The target is a 2Fe-2S iron-sulfur cluster-binding protein from Bacillaceae.

Target sequence: MKKDASARKDSFPSAPIEKKKPQKRPMKSVRPDVKNQRIVLSQKGNKYYVQPEKGKVLLDAALKQSQDVDYKCRKGTCGKCAVTVESGKDWLMPPSEREQSRLKEQVNKGVRLACQAVTR

Starting nanobody, numbered sequentially: QVQLVESGGGLVQPGGSLRLSCAASGFTDSIYTMGWFRQDPGKEREFVAALNWDYGVTAYADSVKGRFTISRDNAKNTLYLQMNNPKPEDTAVYYCARTEGGGGFGRLGAYDYWGQGTQVTVSS

The predicted pose of the binder on its target:
């Protein structure tokens, strides 16, 4: 089935916000609301804006998008990649066991390990 | 002893080119960010460009985008800044810097190690 080209744009270089377009038939490919698919993180008083890339590790997506989140081990053990998710948490898979073990109660306060968190 | 040594500074004419080098030695970690900052007398150091060694991702200050290129030679553990089409406002002392881990691109306070600097003067 061929789809209209009302595709979402701005997938990676920036994080614009856009309302979802009306749809009357099945759609595949990039959606117009990709601009509303933005995860806002904070770390050490700095804010970072990451467009989710389905299945990607949050840290990898952030760095690919020039959001220079601090990290070191990338194994979920050192904690240097800990970030607070200010908005967009629904774009992240639930915290992993590694994240829950390392962060404990901080997970309930919206803290994630960027090197372990996976985008939906 | 860890060390960052800049070289390649000097006098350059507007529209010319110059390449700065920063040799890193004594470091044992392989995950880090390196960058270039510059400073006019009496001002704070200003971000120029950075490279994440682990991911190969680069960032540039808006004022140098399209004119300067950051690169590396892994075998020599050396960072470069290719300065094309320099302008008089690019005149400054250029410093090489390195973080103790990944991240930190344009954030001055994230850099843990600094070189002594090399002067670049763009004639008017």
């Amino acid at each position: 089935m061929k789809k209209d080209a009302s595709a979402r744009k701005d997938s990676f270089p920036s994080a614009p916000i856009e309302k979802k377009k009306p749809q009357k038939r099945p759609m595949k490919s990039v959606r117009p609301d990709v601009k509303n698919q933005r995860i806002v993180l904070s770390q050490k008083g700095n804010k970072y804006y990451v467009q989710p890339e389905k299945g990607k590790v949050l840290l990898d997506a952030a760095l690919k998008q020039s959001q220079d989140v601090d990290y070191k081990c990338r194994k979920g053990t050192c904690g240097k990649c800990a970030v607070t998710v200010e908005s967009g948490k629904d774009w992240l898979m639930p915290p992993s066991e590694r994240e829950q073990s390392r962060l404990k109660e901080q997970v309930n306060k919206g803290v994630r390990l960027a090197c372990q968190a996976v985008t939906r | 002893q860890v060390q960052l040594v800049e070289s390649g500074g000097g006098l350059v004419q507007p529209g010319g080119s110059l390449r700065l080098s920063c040799a890193a030695s004594g470091f044992t970690d392989s995950i880090y960010t390196m960058g270039w900052f510059r400073q006019d007398p009496g001002k704070e150091r200003e971000f120029v460009a950075a490279l994440n060694w682990d991911y190969g991702v680069t960032a540039y200050a808006d004022s140098v985008k399209g004119r300067f290129t950051i690169s590396r030679d892994n075998a020599k553990n050396t960072l470069y800044l290719q300065m094309n089409n320099p302008k008089p406002e690019d005149t400054a002392v250029y410093y090489c810097a390195r973080t103790e881990g990944g991240g930190g691109f344009g954030r001055l306070g994230a850099y843990d190690y600094w070189g002594q600097g090399t002067q670049v003067t763009v004639s008017s």

All structures and binding changes here are computed predictions, with nothing measured in the lab.

## G104F and F105L

The G104F/F105L variant of the binder is predicted to lose affinity. In the starting design, Gly104 in CDR3 uses its backbone to hydrogen bond with the target's Asp68 and Asp70. Phe104 gives up those bonds and simply rests against Asp70, while Leu105 keeps the Asp68 contacts that Phe105 made. The pose shifts, bringing the binder's Ile31 against the target's Arg74. The lost bonds are the likelier cost, though the two substitutions can't be separated.

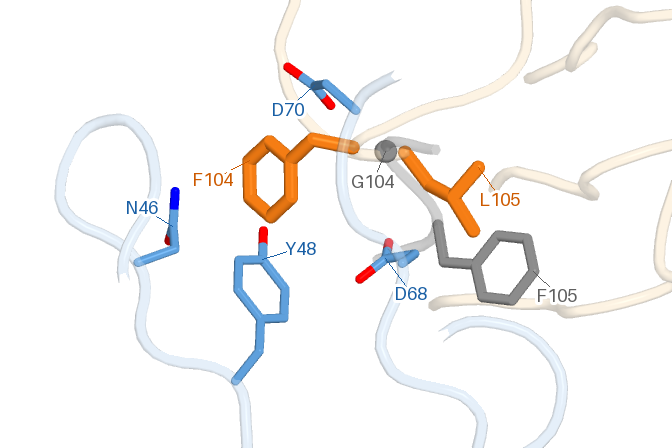
G104F and F105L near the target's Asp68 and Asp70, with old side chains in gray, new ones in orange and target residues in blue. Here and below, any dashes link polar atoms that lie close in one sampled model; a bond that most other predictions lack is treated as absent in the text.

## I31L and Y55E

Compared with the best design so far, still the starting one, I31L with Y55E produces far looser predicted binding, with no reliable placement on the target. Ile31 in CDR1 had leaned on the target's Tyr71. Tyr55 in CDR2 had lain against the target's Asp60, Leu63 and Tyr71, hydrogen bonding to Asp60 and Arg74. Glutamate removes that ring and brings a negative charge toward Asp60, a plausible problem whatever Leu31 contributes.

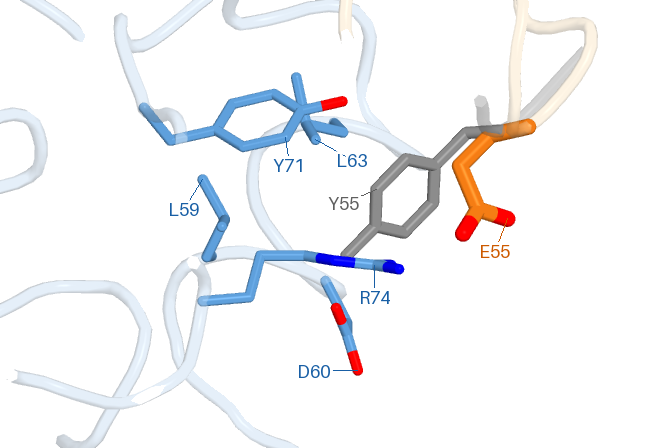
Y55E laid onto the earlier pose, among the target's Asp60, Leu63, Tyr71 and Arg74.

## G106N and R107F

Carrying G106N and R107F, the binder is expected to attach much less firmly, and its position becomes uncertain. In CDR3, Gly106 only grazed the target's Asp68, but Arg107 was well connected: it touched Asn46, hydrogen bonded to Tyr48 and the Asp68 backbone, and formed a salt bridge with Asp70. Phenylalanine offers neither the charge nor the side-chain donors, making it the stronger suspect.

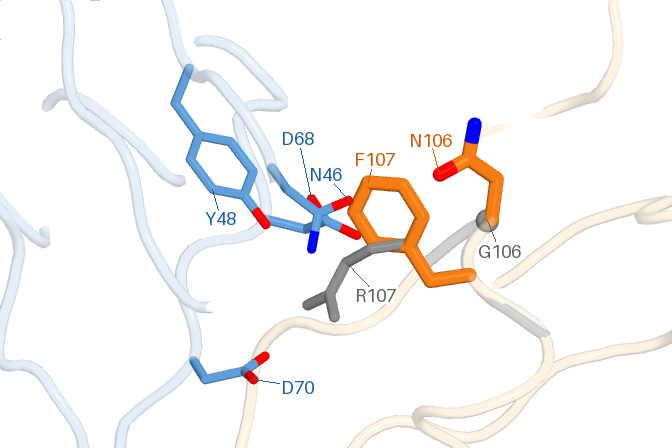
R107F and G106N laid onto the earlier pose, near the target's Tyr48, Asp68 and Asp70.

## Y55D and R107Y

Together, Y55D and R107Y sharply weaken predicted affinity, leaving no dependable model of the complex. Asp55 puts a short acid where a ring met the target's Leu63 and Tyr71. Tyr107 can still donate a hydrogen bond, but cannot replace the salt bridge to the target's Asp70. Either loss could be enough.

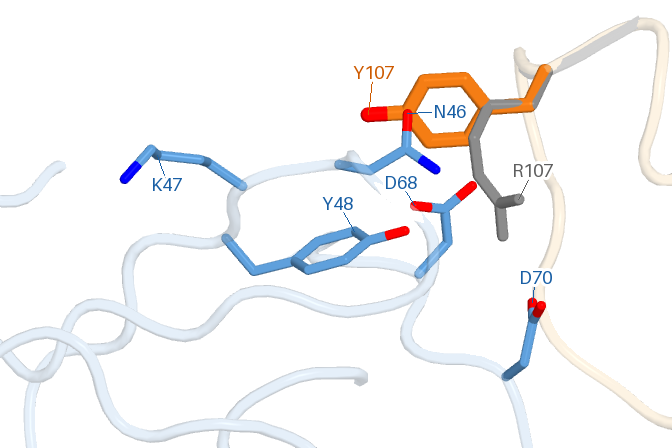
R107Y laid onto the earlier pose, beside the target's Tyr48, Asp68 and Asp70.

## G101Y and G102F

The G101Y/G102F variant loses a great deal of predicted affinity and has no clear binding position. Both glycines lie in CDR3 beside the target's Tyr71: Gly101 brushed it, and Gly102 bonded to it backbone to backbone. One or both new rings may crowd that close approach.

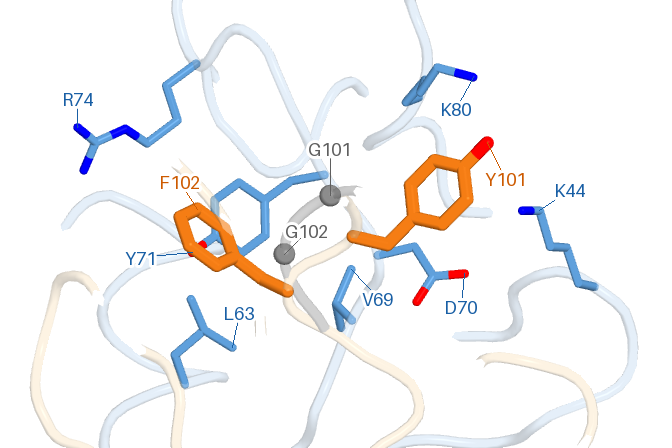
G102F and G101Y laid onto the earlier pose, near the target's Asp70, Tyr71 and Lys80.

## G101F

G101F alone produces tighter predicted binding, and this becomes the best design so far. Where glycine offered almost nothing, Phe101 lies against the target's Asp70 and Lys80. Even charged residues have carbon stretches that a hydrophobic side chain can cover, which probably explains the gain. Since a ring fits here, Phe102 looks the likelier problem in the previous design.

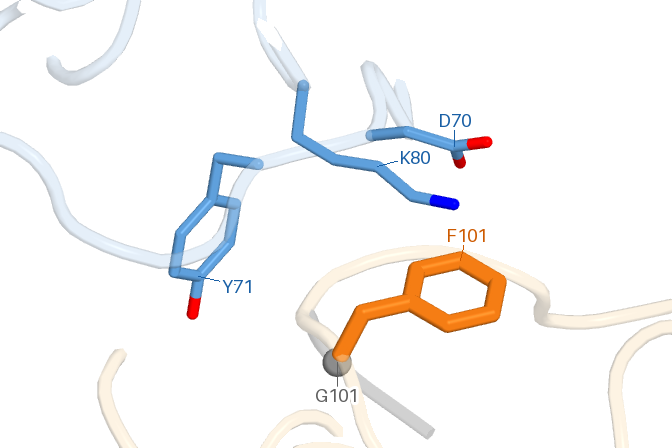
G101F beside the target's Asp70, Tyr71 and Lys80.

## F101L and G103S

With F101L and G103S, the binder is predicted to hold on far less firmly, without a trustworthy pose. Leucine may cover the target's Asp70 and Lys80 less well than phenylalanine did. Alternatively, Gly103, which skimmed the target from Asp68 to Tyr71, may need a backbone shape that serine disfavors.

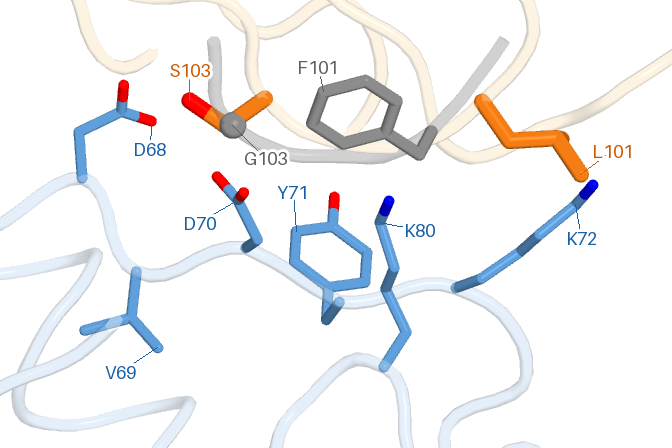
F101L and G103S laid onto the earlier pose, near the target's Asp68 to Lys72 and Lys80.

## Y55D

Y55D by itself greatly weakens predicted affinity, and the binder no longer settles convincingly on the target. The ring's contacts with the target's Asp60, Leu63 and Tyr71 are forfeited, and its hydrogen bond to Asp60 probably gives way to repulsion. This single substitution is sufficient for a large loss, which also fits both earlier designs with an acid here.

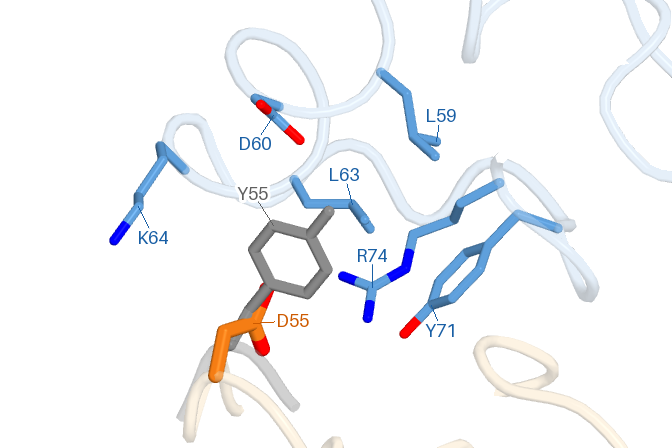
Y55D laid onto the earlier pose, among the target's Asp60, Leu63 and Tyr71.

## F101M and G106Y

The F101M/G106Y variant gains predicted affinity, and both substitutions carry forward. The binder adopts a different pose, yet flexible Met101 still covers the target's Asp70 and Lys80. Tyr106 makes a backbone hydrogen bond to the target's Asp68, where Gly106 had no steady contact. That bond doesn't use the tyrosine ring, so the gain may reflect a reseated loop, and neither substitution can take sole credit.

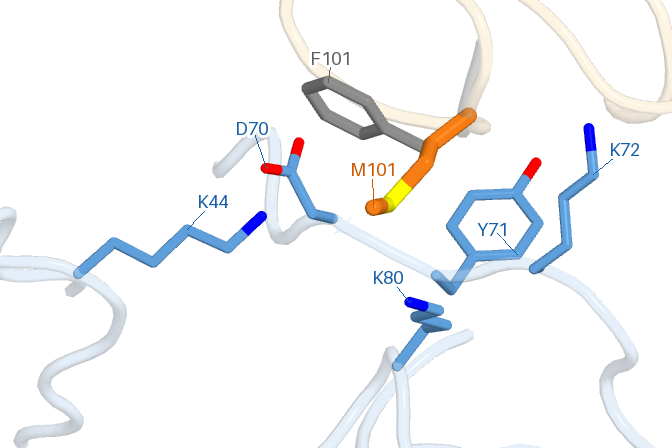
F101M near the target's Asp70 and Lys80, with the old binder laid onto the new pose.

## N52D and D112K

Adding N52D and D112K produces much tighter predicted binding and a new best design so far. In CDR2, Asp52 keeps asparagine's hydrogen bond to the target's Tyr71 and now nestles against that residue too. A carboxylate is a strong acceptor, which may suit the tyrosine. Position 112 in CDR3 has no steady target contact before or after, so any effect is presumably indirect.

The pose also shifts, bringing the binder's Tyr55, Phe105 and Tyr106 against the target's Leu59, Leu63 and Asp68, respectively. This broader fit may matter more than either new side chain's own contacts.

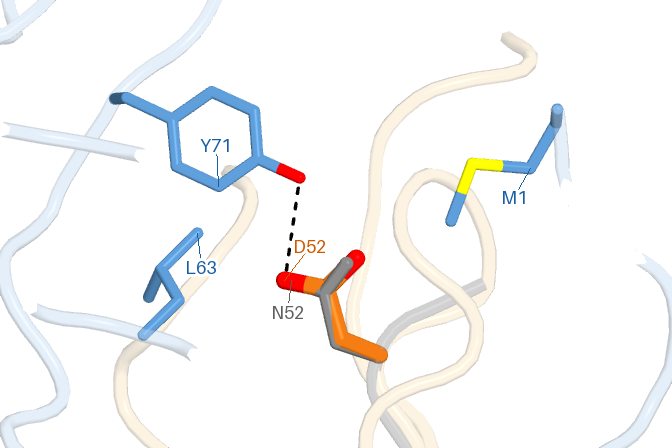
N52D near the target's Leu63 and Tyr71, with the old binder laid onto the new pose.

## D54N and R107Y

Carrying D54N and R107Y, the binder attaches far less firmly in the prediction. Asp54 in CDR2 had hydrogen bonded to the target's Tyr71 and paired with Arg74; neutral Asn54 makes no steady contact. Arg107 had formed salt bridges with both Asp68 and Asp70. In a different pose, the binder's Tyr107 instead meets the target's Pro94, Pro95, Gln100 and Val107. Removing charged anchors from two loops seems to release the original site.

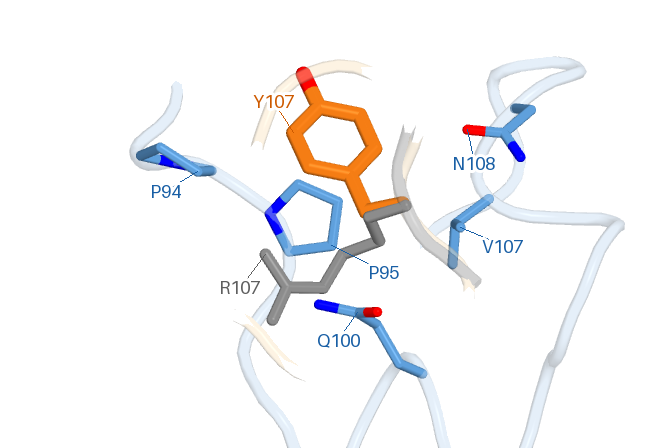
R107Y near the target's Pro94, Pro95, Gln100 and Val107, with the old binder laid onto the new pose.

## D29F

D29F markedly weakens predicted affinity, and no reliable pose emerges. Asp29 in CDR1 had just one partner, the target's Lys72, held by a salt bridge. Phenylalanine cannot supply that charge, so this lone pairing appears to matter considerably.

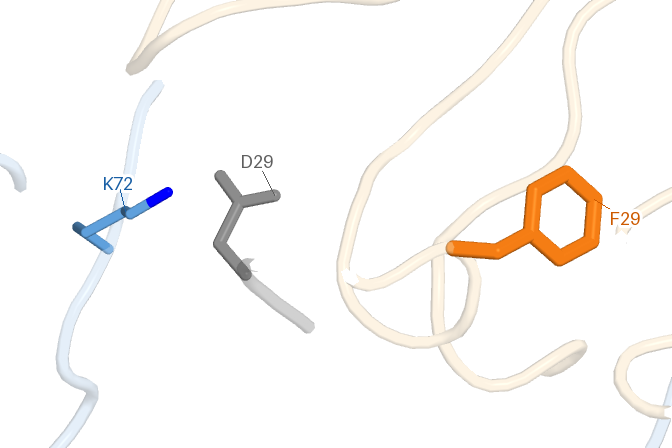
D29F laid onto the earlier pose, next to the target's Lys72.

## V57D and M101I

The V57D/M101I variant is expected to lose much of its affinity, and its placement is unresolved. Val57 in CDR2 had touched the target's Leu63, an unwelcoming neighbor for a charged aspartate. Isoleucine branches near the backbone and may not reach the target's Asp70 and Lys80 as methionine does. Both explanations remain open.

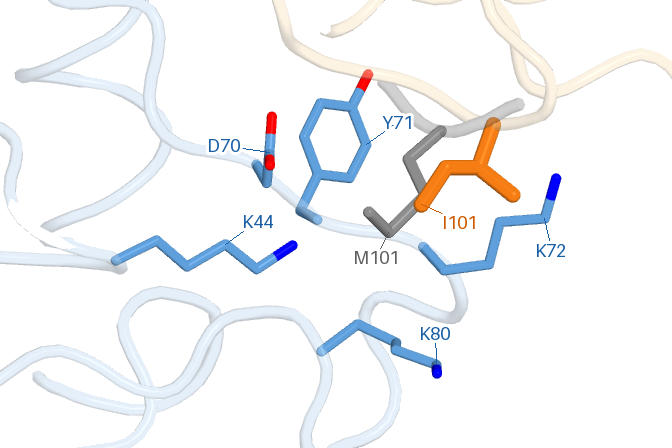
M101I laid onto the earlier pose, near the target's Asp70 and Lys80.

## D52R and Y106F

Against the best design so far, D52R with Y106F gives far looser predicted binding and no credible pose. Arginine puts a long, positive side chain where compact Asp52 bonded to the target's Tyr71. Tyr106, which lay along the target's Ser66 and Asp68, loses only its hydroxyl. Arg52 is the more drastic change, though it isn't tested alone.

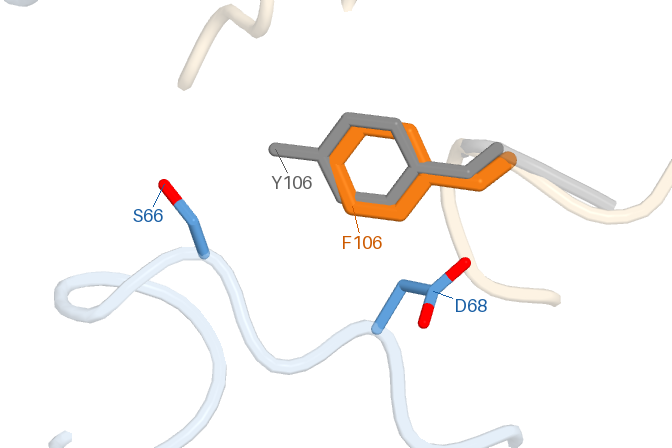
Y106F laid onto the earlier pose, beside the target's Ser66 and Asp68.

## D54F and G102L

With D54F and G102L, the binder should attach much less firmly, according to a prediction that cannot place it with confidence. Phe54 cannot make aspartate's polar bonds to the target's Tyr71 and Arg74. Leu102 adds bulk just where the binder's backbone meets that of Tyr71. Each could disturb the grip on this tyrosine.

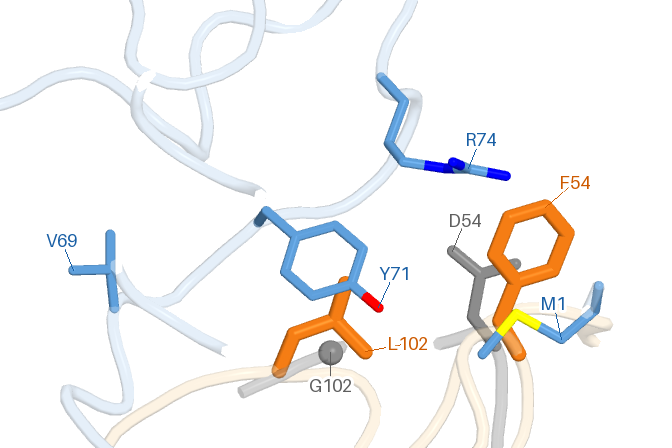
G102L and D54F laid onto the earlier pose, near the target's Val69, Tyr71 and Arg74.

## G102A

G102A alone severely weakens predicted affinity and leaves the pose in doubt. Alanine adds only a methyl group and could in principle keep the backbone bond to the target's Tyr71. The site therefore seems to need glycine's small size or its unusual backbone angles, consistent with the losses in designs carrying phenylalanine or leucine here.

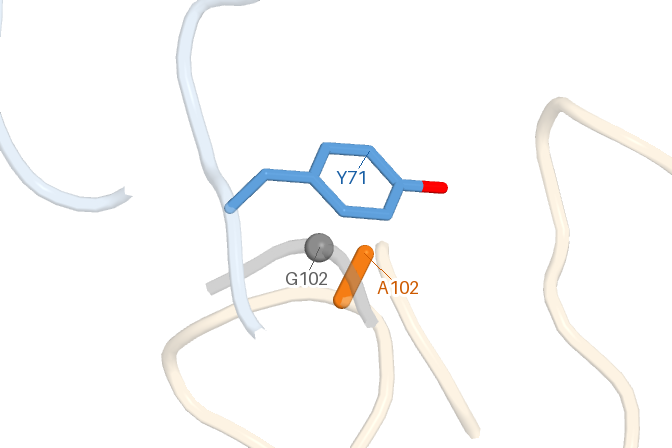
G102A beside the target's Tyr71.

## T58H and E100Y

The T58H/E100Y variant loses predicted affinity. Position 58 in CDR2 makes no steady target contact either way, and Tyr100 in CDR3 keeps Glu100's backbone hydrogen bond to the target's Lys72. The pose shifts, but the contacts don't explain the loss.

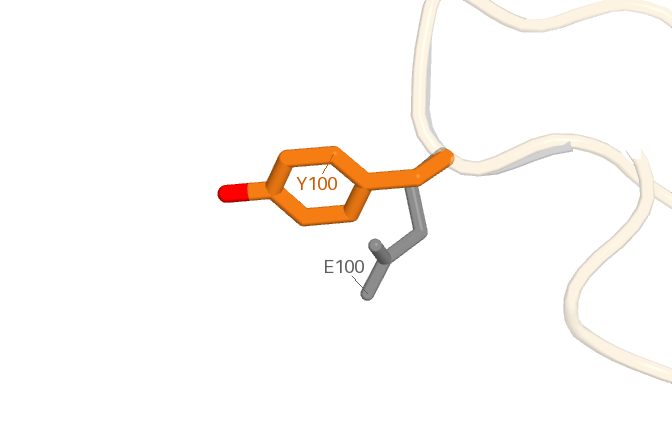
E100Y, with no target residue close enough to be drawn.

## What the predictions favor

The best design overall carries N52D, G101M, G106Y and D112K. It has a confidently modelled interface and is predicted to bind far better than the starting nanobody.

Final sequence: QVQLVESGGGLVQPGGSLRLSCAASGFTDSIYTMGWFRQDPGKEREFVAALDWDYGVTAYADSVKGRFTISRDNAKNTLYLQMNNPKPEDTAVYYCARTEMGGGFYRLGAYKYWGQGTQVTVSS

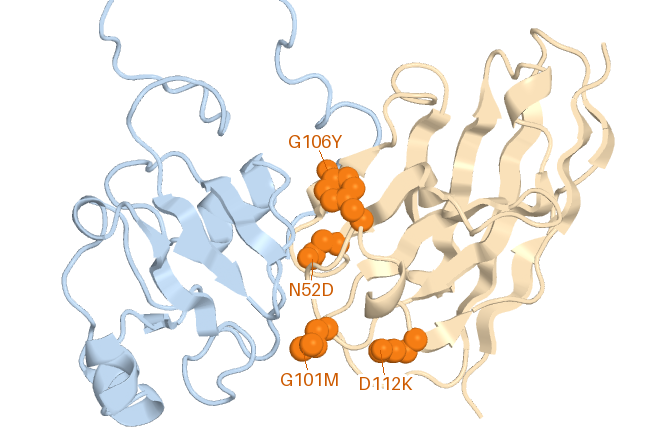
The final complex, with the target in pale blue, the binder in pale orange and the side chains that differ from the start as orange spheres.

The predictions favor a binder that follows the target's loop from Asp68 to Arg74 and surrounds Tyr71. CDR3 hydrogen bonds to this stretch through its backbone, favoring glycine at 102 and, on less direct evidence, at 103 and 104. Complementary charges flank it: the binder's Asp29 meets Lys72, Asp54 meets Arg74, and Arg107 meets Asp68 and Asp70. A small hydrogen bond acceptor at 52 and Ile31 also engage Tyr71.

Larger nonpolar surfaces fill out the fit. The binder's Tyr55, Val57 and Phe105 cover the target's helix around Leu63, methionine or phenylalanine at 101 covers Asp70 and Lys80, and Tyr106 lies along Ser66 and Asp68.

The clearest things to avoid, each tested alone, are an acid at 55, even a small side chain at 102, and trading the charge at 29 for a ring. Paired substitutions also argue against replacing Asp54 or Arg107, or placing arginine at 52 or an acid at 57.